The target is a UPF0175 family protein from Acidobacteriota.

Target sequence: MDTVNVALPSALLKAAKLEEKNLSQEAARLLALELYREDKVSLERAAELCQTALAAFMDFAAKHGVPPLRYSLEDLEEERRSTDRLQV

Starting binder sequence: PSPELRFQILLKKVRTILLIAIEDGDIESAAKWLVRLAQEENLSVDEIRELVEERAKEIVEAGEPGAEEKVEKIKASFETFEEMMRILNN

Here is the predicted structure of the unmutated complex.
Amino acid sequence: MDTVNVALPSALLKAAKLEEKNLSQEAARLLALELYREDKVSLERAAELCQTALAAFMDFAAKHGVPPLRYSLEDLEEERRSTDRLQV
Amino acid sequence: PSPELRFQILLKKVRTILLIAIEDGDIESAAKWLVRLAQEENLSVDEIRELVEERAKEIVEAGEPGAEEKVEKIKASFETFEEMMRILNN
Repeated sequence: MDTVNVALPSALLKAAKLEEKNLSQEAARLLALELYREDKVSLERAAELCQTALAAFMDFAAKHGVPPLRYSLEDLEEERRSTDRLQV
Repeated sequence: PSPELRFQILLKKVRTILLIAIEDGDIESAAKWLVRLAQEENLSVDEIRELVEERAKEIVEAGEPGAEEKVEKIKASFETFEEMMRILNN
């Protein structure tokens, strides 16, 4: 819905091999991927933000060296709390 | 990690994979990701079955709207995964 326009150096687009017709979509996917990589958004949210089906986003992430099925430290801490009553 | 912790980690991964089937309706992609998971984690078909069945149990017990349809989609994903594994093991 809300969008912004940005000016990008043409040399950057050439080096990234981004076609102008796909530029907005590919840029959104790359930005969403970085947000996911940095744990700023969930996998599902990242896919939603760049308007990409979940399976396609998972393939995109894997292609770019970002594992889409990773176990975060937050997940580990949540699992520890779930068993905390056992006081291991 | 303990066997119980490992099972929970794998279950989280399976939950994410099965969203492909539940939310996108893409049975084949979900099955392909189950194959990839089995290969990465050295899981047997029976181990994937156990994880998928636990997910189906979670969906039913949570009483989520559309639980029957969701379970049908994950069953279809598992059946497709089974066929893919049968082909790969030939």

All structures and changes in binding described here were predicted by computation, and none was confirmed by measurement.

In the first trial, incorporating Q8W + W33I was predicted to reduce affinity sharply. Trp33, on the binder's second helix, had lain against target Met58, Pro68 and Leu69, whereas binder Gln8 only grazed target Glu79. The variant had no reliable pose. Losing the broad indole over that nonpolar patch seemed the likelier cause, though the changes were not separated. The starting binder remained the working design.

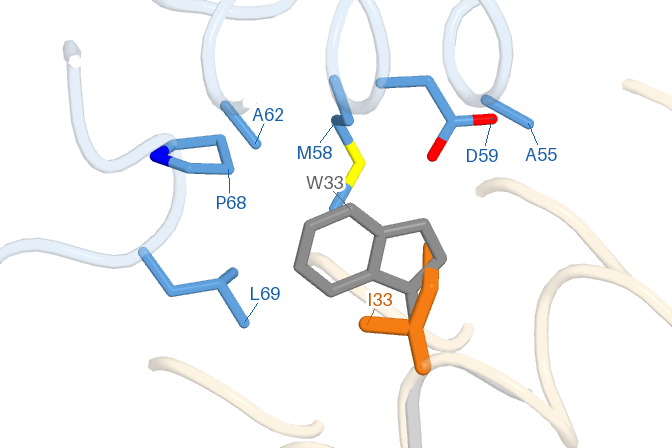
W33I overlaid on the earlier pose near target Met58, Pro68 and Leu69, with the old side chain gray, the new one orange and target residues blue. These views use one predicted model apiece and draw its polar contacts as dashes; the discussion ignores those that don't recur across predictions.

For T16V + I20F, expected binding was far weaker than the working design's. On the binder's first helix, Thr16 had rested on target Leu69, and Ile20 on target Leu54, Ala55 and Met58. No convincing complex emerged. A phenyl ring may have been too bulky there, or the threonine hydroxyl may have mattered.

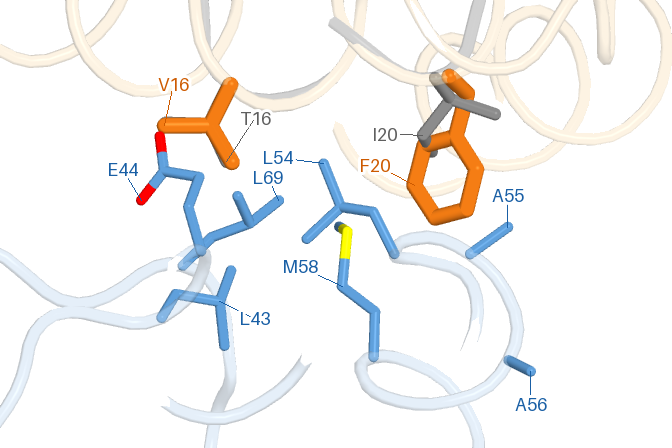
T16V + I20F overlaid on the earlier pose, with target Glu44, Leu54, Ala55, Met58 and Leu69.

With L19K + D24E, predicted binding moved upward. Binder Leu19 had packed against target Glu44 and Leu54; lysine kept the Glu44 contact and added a salt bridge, a natural match for a carboxylate. Binder Asp24 had hydrogen-bonded to the target backbone at Leu54, and the longer glutamate also reached the Ala55 backbone while packing on Ala53 and Leu54. Binder Lys13 gained a bond to the target's Leu69 backbone too. Either change could have helped, and both entered the working design.

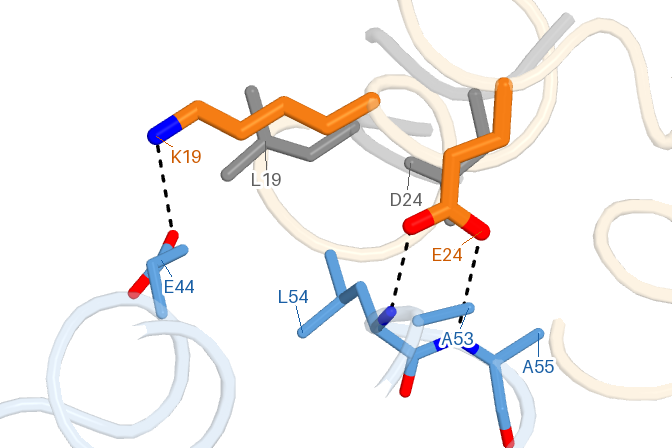
L19K + D24E with target Glu44, Ala53, Leu54 and Ala55.

Against the target, the E4N + I17T form was predicted to perform far worse than the working design. Binder position 4 made no steady contact before or after. Binder Ile17 had packed on target Leu69, but threonine hardly reached it, and the pose shifted. A smaller, more polar side chain was probably a poor partner for leucine.

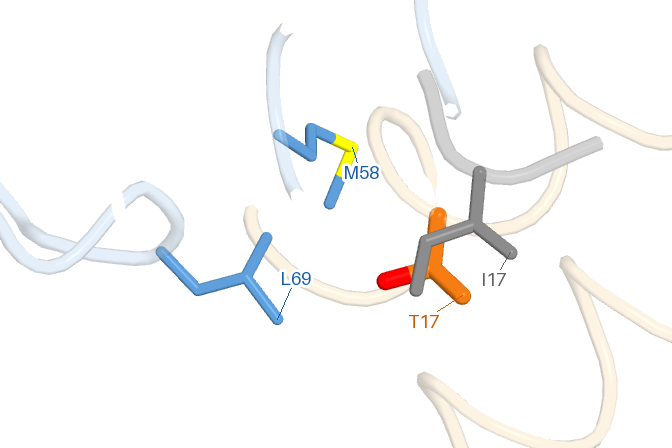
I17T with target Met58 and Leu69.

Under L5Y + I17L + K19N + R36H, the modelled interface became much weaker. The changes altered the binder side chains lying on target Glu79 (Leu5) and Leu69 (Ile17), removed the charge that paired with target Glu44, and replaced binder Arg36, which only brushed target Ala62. Without a dependable pose, the damage could not be apportioned.

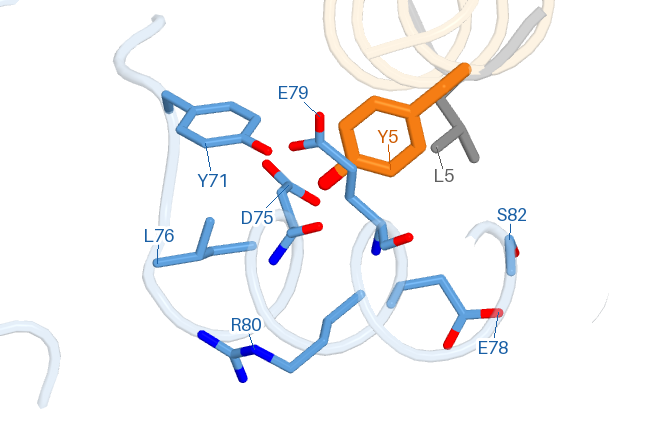
L5Y overlaid on the earlier pose, with target Tyr71, Leu76 and Glu79.

Judged against the working design, the S2D + I17A variant's predicted hold was far looser. Binder Ser2 sat in a loop with no lasting target contact, so suspicion fell on position 17, where alanine would offer target Leu69 just a methyl group. No trustworthy pose was available to check this.

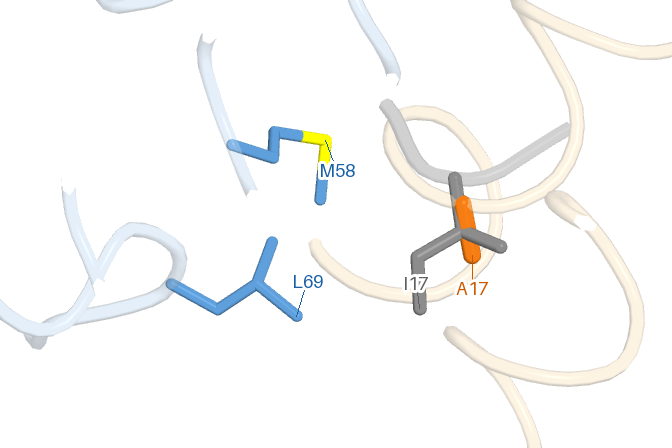
I17A overlaid on the earlier pose, with target Met58 and Leu69.

Incorporating K12R + I17Y was predicted to cut affinity heavily. Binder Lys12 had formed a salt bridge with target Asp75, which arginine could in principle preserve. Tyrosine placed a large ring where isoleucine had met target Leu69, so crowding was plausible, but the variant's placement was too uncertain to tell.

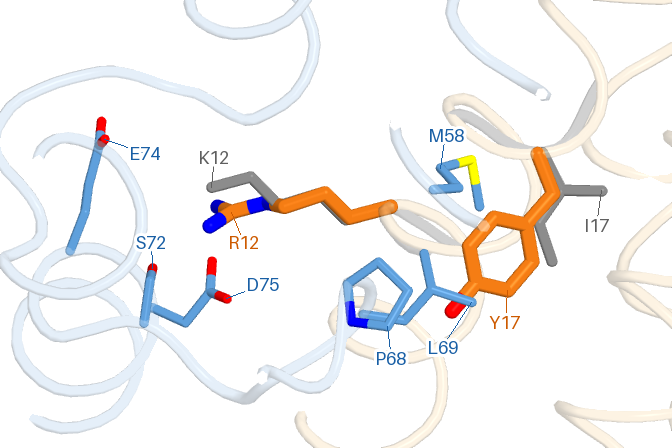
K12R + I17Y overlaid on the earlier pose, with target Met58, Leu69 and Asp75.

For I17T + I20V, binding was expected to be weaker than the working design's. Binder Thr17 again only skimmed target Leu69, and binder Val20 kept target Leu54 and Ala55 but lost Met58. Both changes trimmed the nonpolar contact. The contacts did not explain why this cost less than E4N + I17T, which cautioned against blaming that earlier drop on threonine alone.

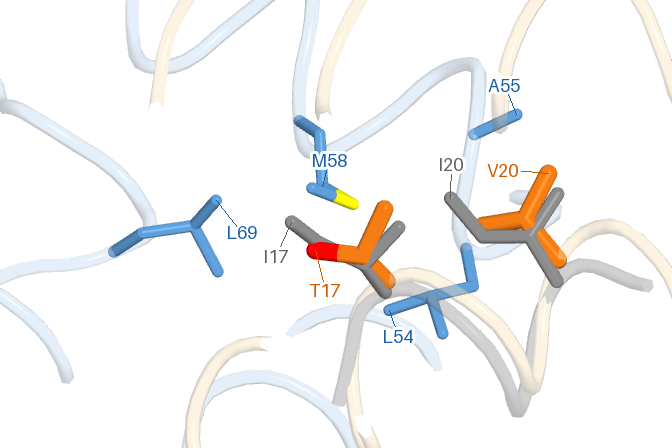
I17T + I20V with target Leu54, Ala55, Met58 and Leu69.

E4L + K19R + E24K + D26Y sent predicted binding steeply downward. No reliable pose remained. Binder Glu24 had accepted hydrogen bonds from the target backbone at Leu54 and Ala55, something lysine's side chain cannot do. Arg19 retained the charge suited to target Glu44, while binder Glu4 and Asp26 had made little or no contact, leaving the charge reversal at 24 as the leading suspect.

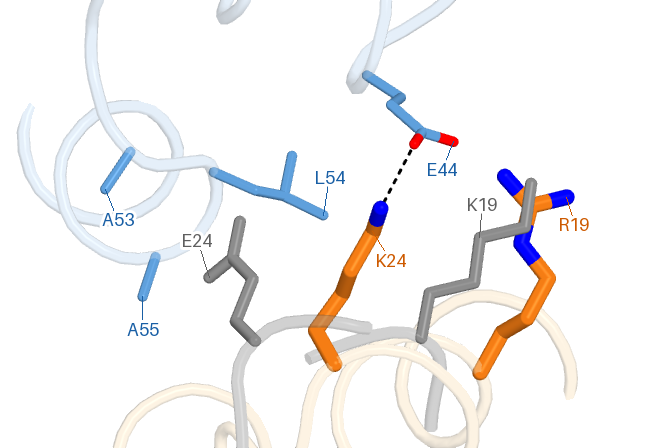
K19R + E24K with target Glu44, Ala53, Leu54 and Ala55.

The E4D + I9Q + T16G + I20L form fared far worse against the target in the prediction. Binder Ile9 had packed on target Tyr71, Thr16 on Leu69, and Ile20 on Leu54, Ala55 and Met58. These contacts were respectively made polar, stripped away and reshaped, and glycine may also have loosened the helix. The variant found no convincing placement.

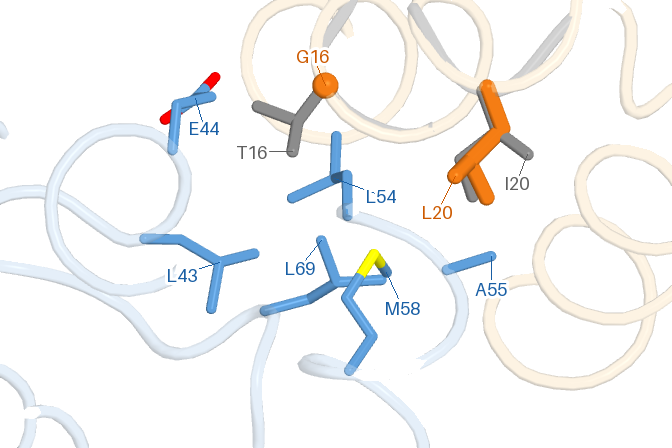
T16G + I20L overlaid on the earlier pose, with target Leu54, Ala55, Met58 and Leu69.

Under P1M + L37F, the modelled interface became stronger. Binder Pro1 had packed on target Glu79, whereas methionine lightly touched Leu73. On the binder's second helix, Phe37 just reached target Leu69, where leucine had made no steady contact. Binder Lys12 gained a salt bridge to target Glu79, and Lys13 lost its bond to the Leu69 backbone. Such faint new side-chain contacts hardly explained the gain, but this variant became the working design.

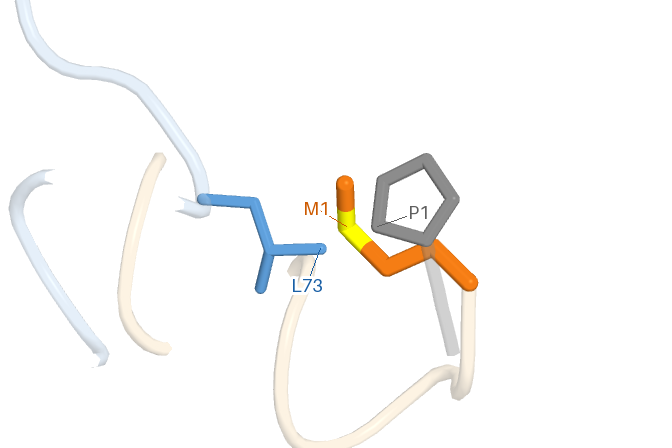
P1M with target Leu73, the old binder overlaid on the new pose.

Compared with that working design, E24R + F37I had a much looser predicted hold. Arginine, like lysine before it, could not stand in for the binder carboxylate that bonded to the target's Leu54 backbone. Phe37 had been only a glancing partner for target Leu69, so position 24 seemed more likely responsible, although no credible pose supported either reading.

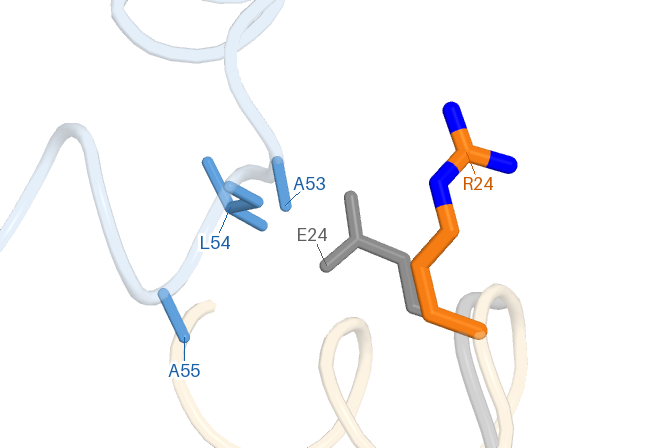
E24R overlaid on the earlier pose, with target Ala53, Leu54 and Ala55.

Incorporating E4K + K13R lowered predicted affinity. Binder Lys13 had packed on target Leu69 and Tyr71. Arginine kept Leu69, hydrogen-bonded to the target backbone at Leu69 and Arg70, and formed a salt bridge with Asp75. However, the Tyr71 packing went, as did binder Lys12's bridge to target Glu79. Position 4 stayed out of contact. Added polar bonds did not guarantee a better design.

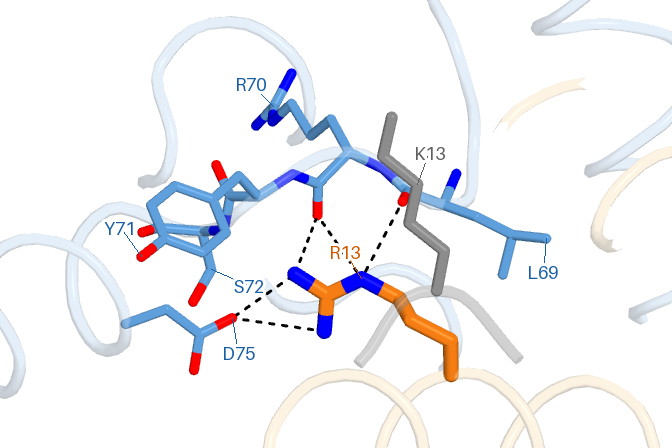
K13R with target Leu69, Arg70, Tyr71 and Asp75.

For E4N + Q8Y + K12F + I20T, expected binding fell far below the working design's. Phenylalanine removed the binder charge that paired with target Glu79, and threonine put a hydroxyl where Ile20 had met target Leu54, Ala55 and Met58. Binder Gln8 had merely brushed target Leu76. Either main substitution could have been costly, and the resulting pose was unreliable.

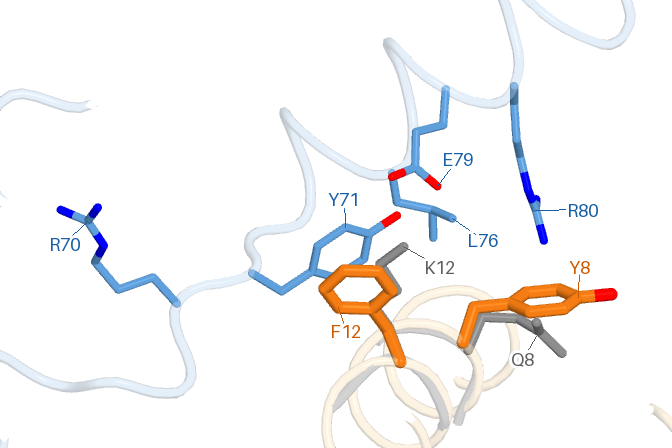
Q8Y + K12F overlaid on the earlier pose, with target Tyr71, Leu76 and Glu79.

With E4R + K13H + S29Q + N89S, predicted binding dropped a long way. Binder His13 packed on target Leu69 and Arg70 and bonded to the Arg70 backbone, but gave up Tyr71. Binder Gln29 packed on target Ala55, which serine had only grazed, and positions 4 and 89 remained unengaged. The binder's Met1 and Leu5 picked up contacts, while Lys12 lost its bridge to target Glu79. These exchanges did not account for so large a fall.

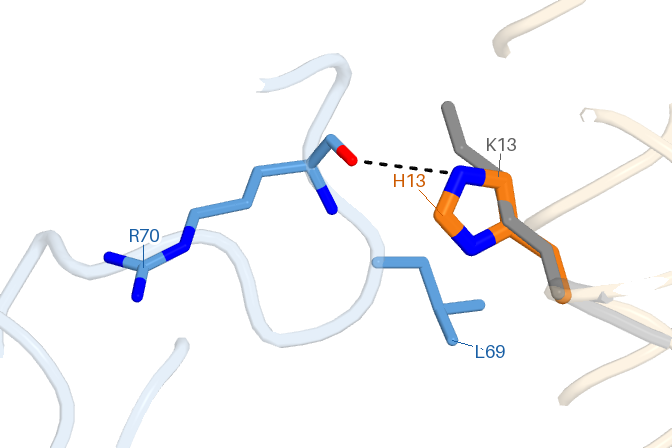
K13H with target Leu69 and Arg70, the old binder overlaid on the new pose.

Against the target, L5K + K19Y was predicted to do much worse than the working design. Binder Tyr19 packed on target Leu54 but abandoned Glu44 and its salt bridge, probably the main loss. Binder position 5 traded light contacts with target Leu73, Leu76 and Arg80 for packing on Glu78. Binder Lys13 regained its bond to the target's Leu69 backbone, and Lys12 lost its bridge to Glu79.

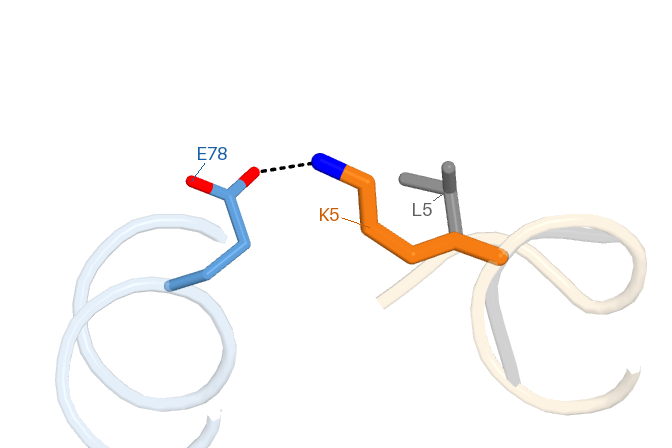
L5K with target Glu78, the old binder overlaid on the new pose.

Under K13M + I17K, the computed interface weakened greatly. Methionine could not offer the hydrogen bonds that binder position 13 had sometimes made to the target backbone, and Lys17 brought a charge to the spot facing target Leu69. Burying that charge would plausibly be expensive, though there was no dependable pose to inspect.

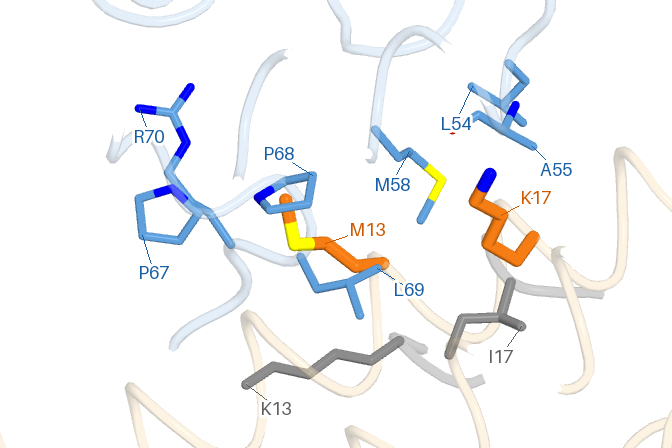
K13M + I17K overlaid on the earlier pose, with target Met58, Pro68, Leu69 and Arg70.

Judged against the working design, E24D + D26G had a far looser predicted hold. Binder Asp24 still bonded to the target's Leu54 backbone but lost glutamate's packing on Ala53 and Leu54. Gly26 gave up a slight contact with target Ala55 and may have made its binder loop more flexible. The result suggested that length mattered at 24 as well as charge, without isolating it.

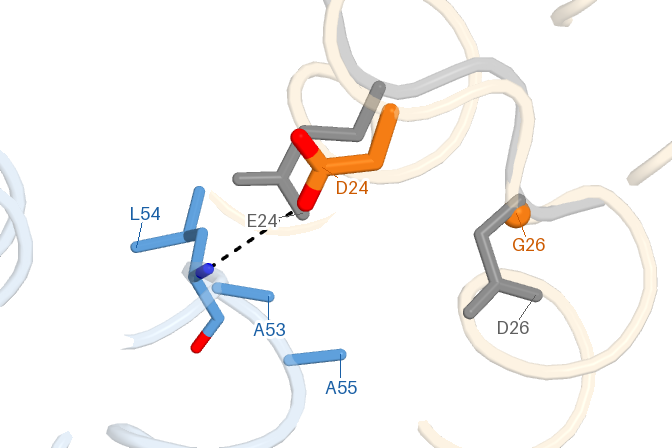
E24D + D26G with target Ala53, Leu54 and Ala55.

Incorporating L5E + K13N + F37L + E41Q was predicted to boost affinity. Binder Asn13 kept lysine's packing on target Leu69 and Tyr71 and added a hydrogen bond to the Arg70 backbone. The restored binder Leu37 now packed on Leu69 and Tyr71, Gln41 came into contact with Tyr71, and Glu5 settled on target Leu73, which leucine had only brushed. Binder Ile9 gained target Leu76, while Lys12 exchanged its Glu79 bridge for packing on Asp75 and a bond to the Arg70 backbone. Binder Thr16 lost target Leu69, and Ile20 lost Met58. Closer engagement around Tyr71 probably outweighed those losses, though no single change could be credited. All were carried forward.

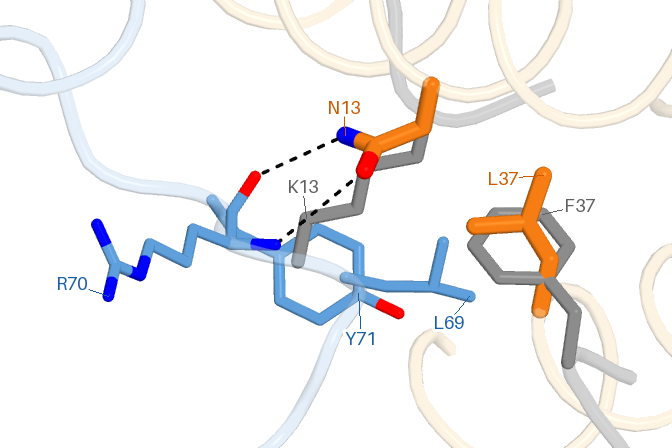
K13N + F37L with target Leu69, Arg70 and Tyr71.

That variant was the best of the run, with a confidently modelled interface and predicted binding far better than at the start. It carried P1M + L5E + K13N + L19K + D24E + E41Q.

Final binder sequence: MSPEERFQILLKNVRTILKIAIEEGDIESAAKWLVRLAQEQNLSVDEIRELVEERAKEIVEAGEPGAEEKVEKIKASFETFEEMMRILNN

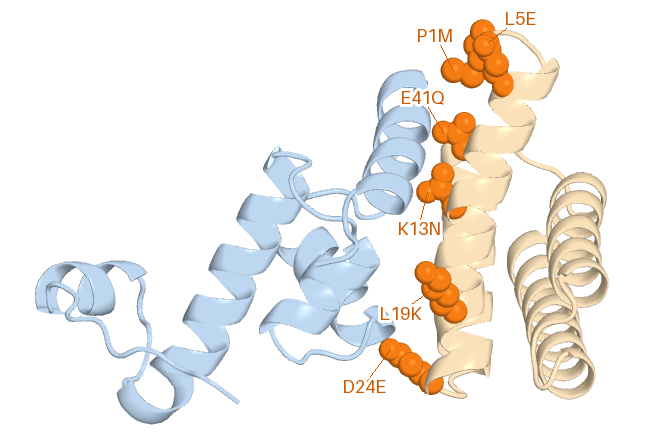
The final complex, with the target pale blue, the binder pale orange and side chains that differ from the start as orange spheres.

Taken together, the predictions favored a nonpolar centre on the binder: Ile17 against target Leu69, Ile20 against Leu54 and Ala55, and Trp33 across Met58, Pro68 and Leu69. Every variant that altered one of these fared worse, although always with other changes alongside. They also favored surrounding target Tyr71 with binder Ile9, Asn13, Leu37, Glu40 and Gln41, with Ile9, Met1 and Glu5 covering target Leu73.

Around that centre, the preferred binder side chains were polar and matched to particular partners. Lys19 paired with target Glu44, to which Thr16 also hydrogen-bonded in the final model, and Lys32 paired with target Asp59. Glu24 reached the target backbone at Leu54 and Ala55, while Lys12 and the compact Asn13 bonded to it at Arg70. Lys12's salt bridge to target Glu79 appeared dispensable, since the best design lacked it.

The predictions argued against shrinking, enlarging or adding polarity to binder positions 17 and 20, removing the positive charge at 19, or shortening or reversing the charge of Glu24. At position 13, they favored a backbone hydrogen bond that came with packing on target Tyr71 over bonds gained while that packing was lost.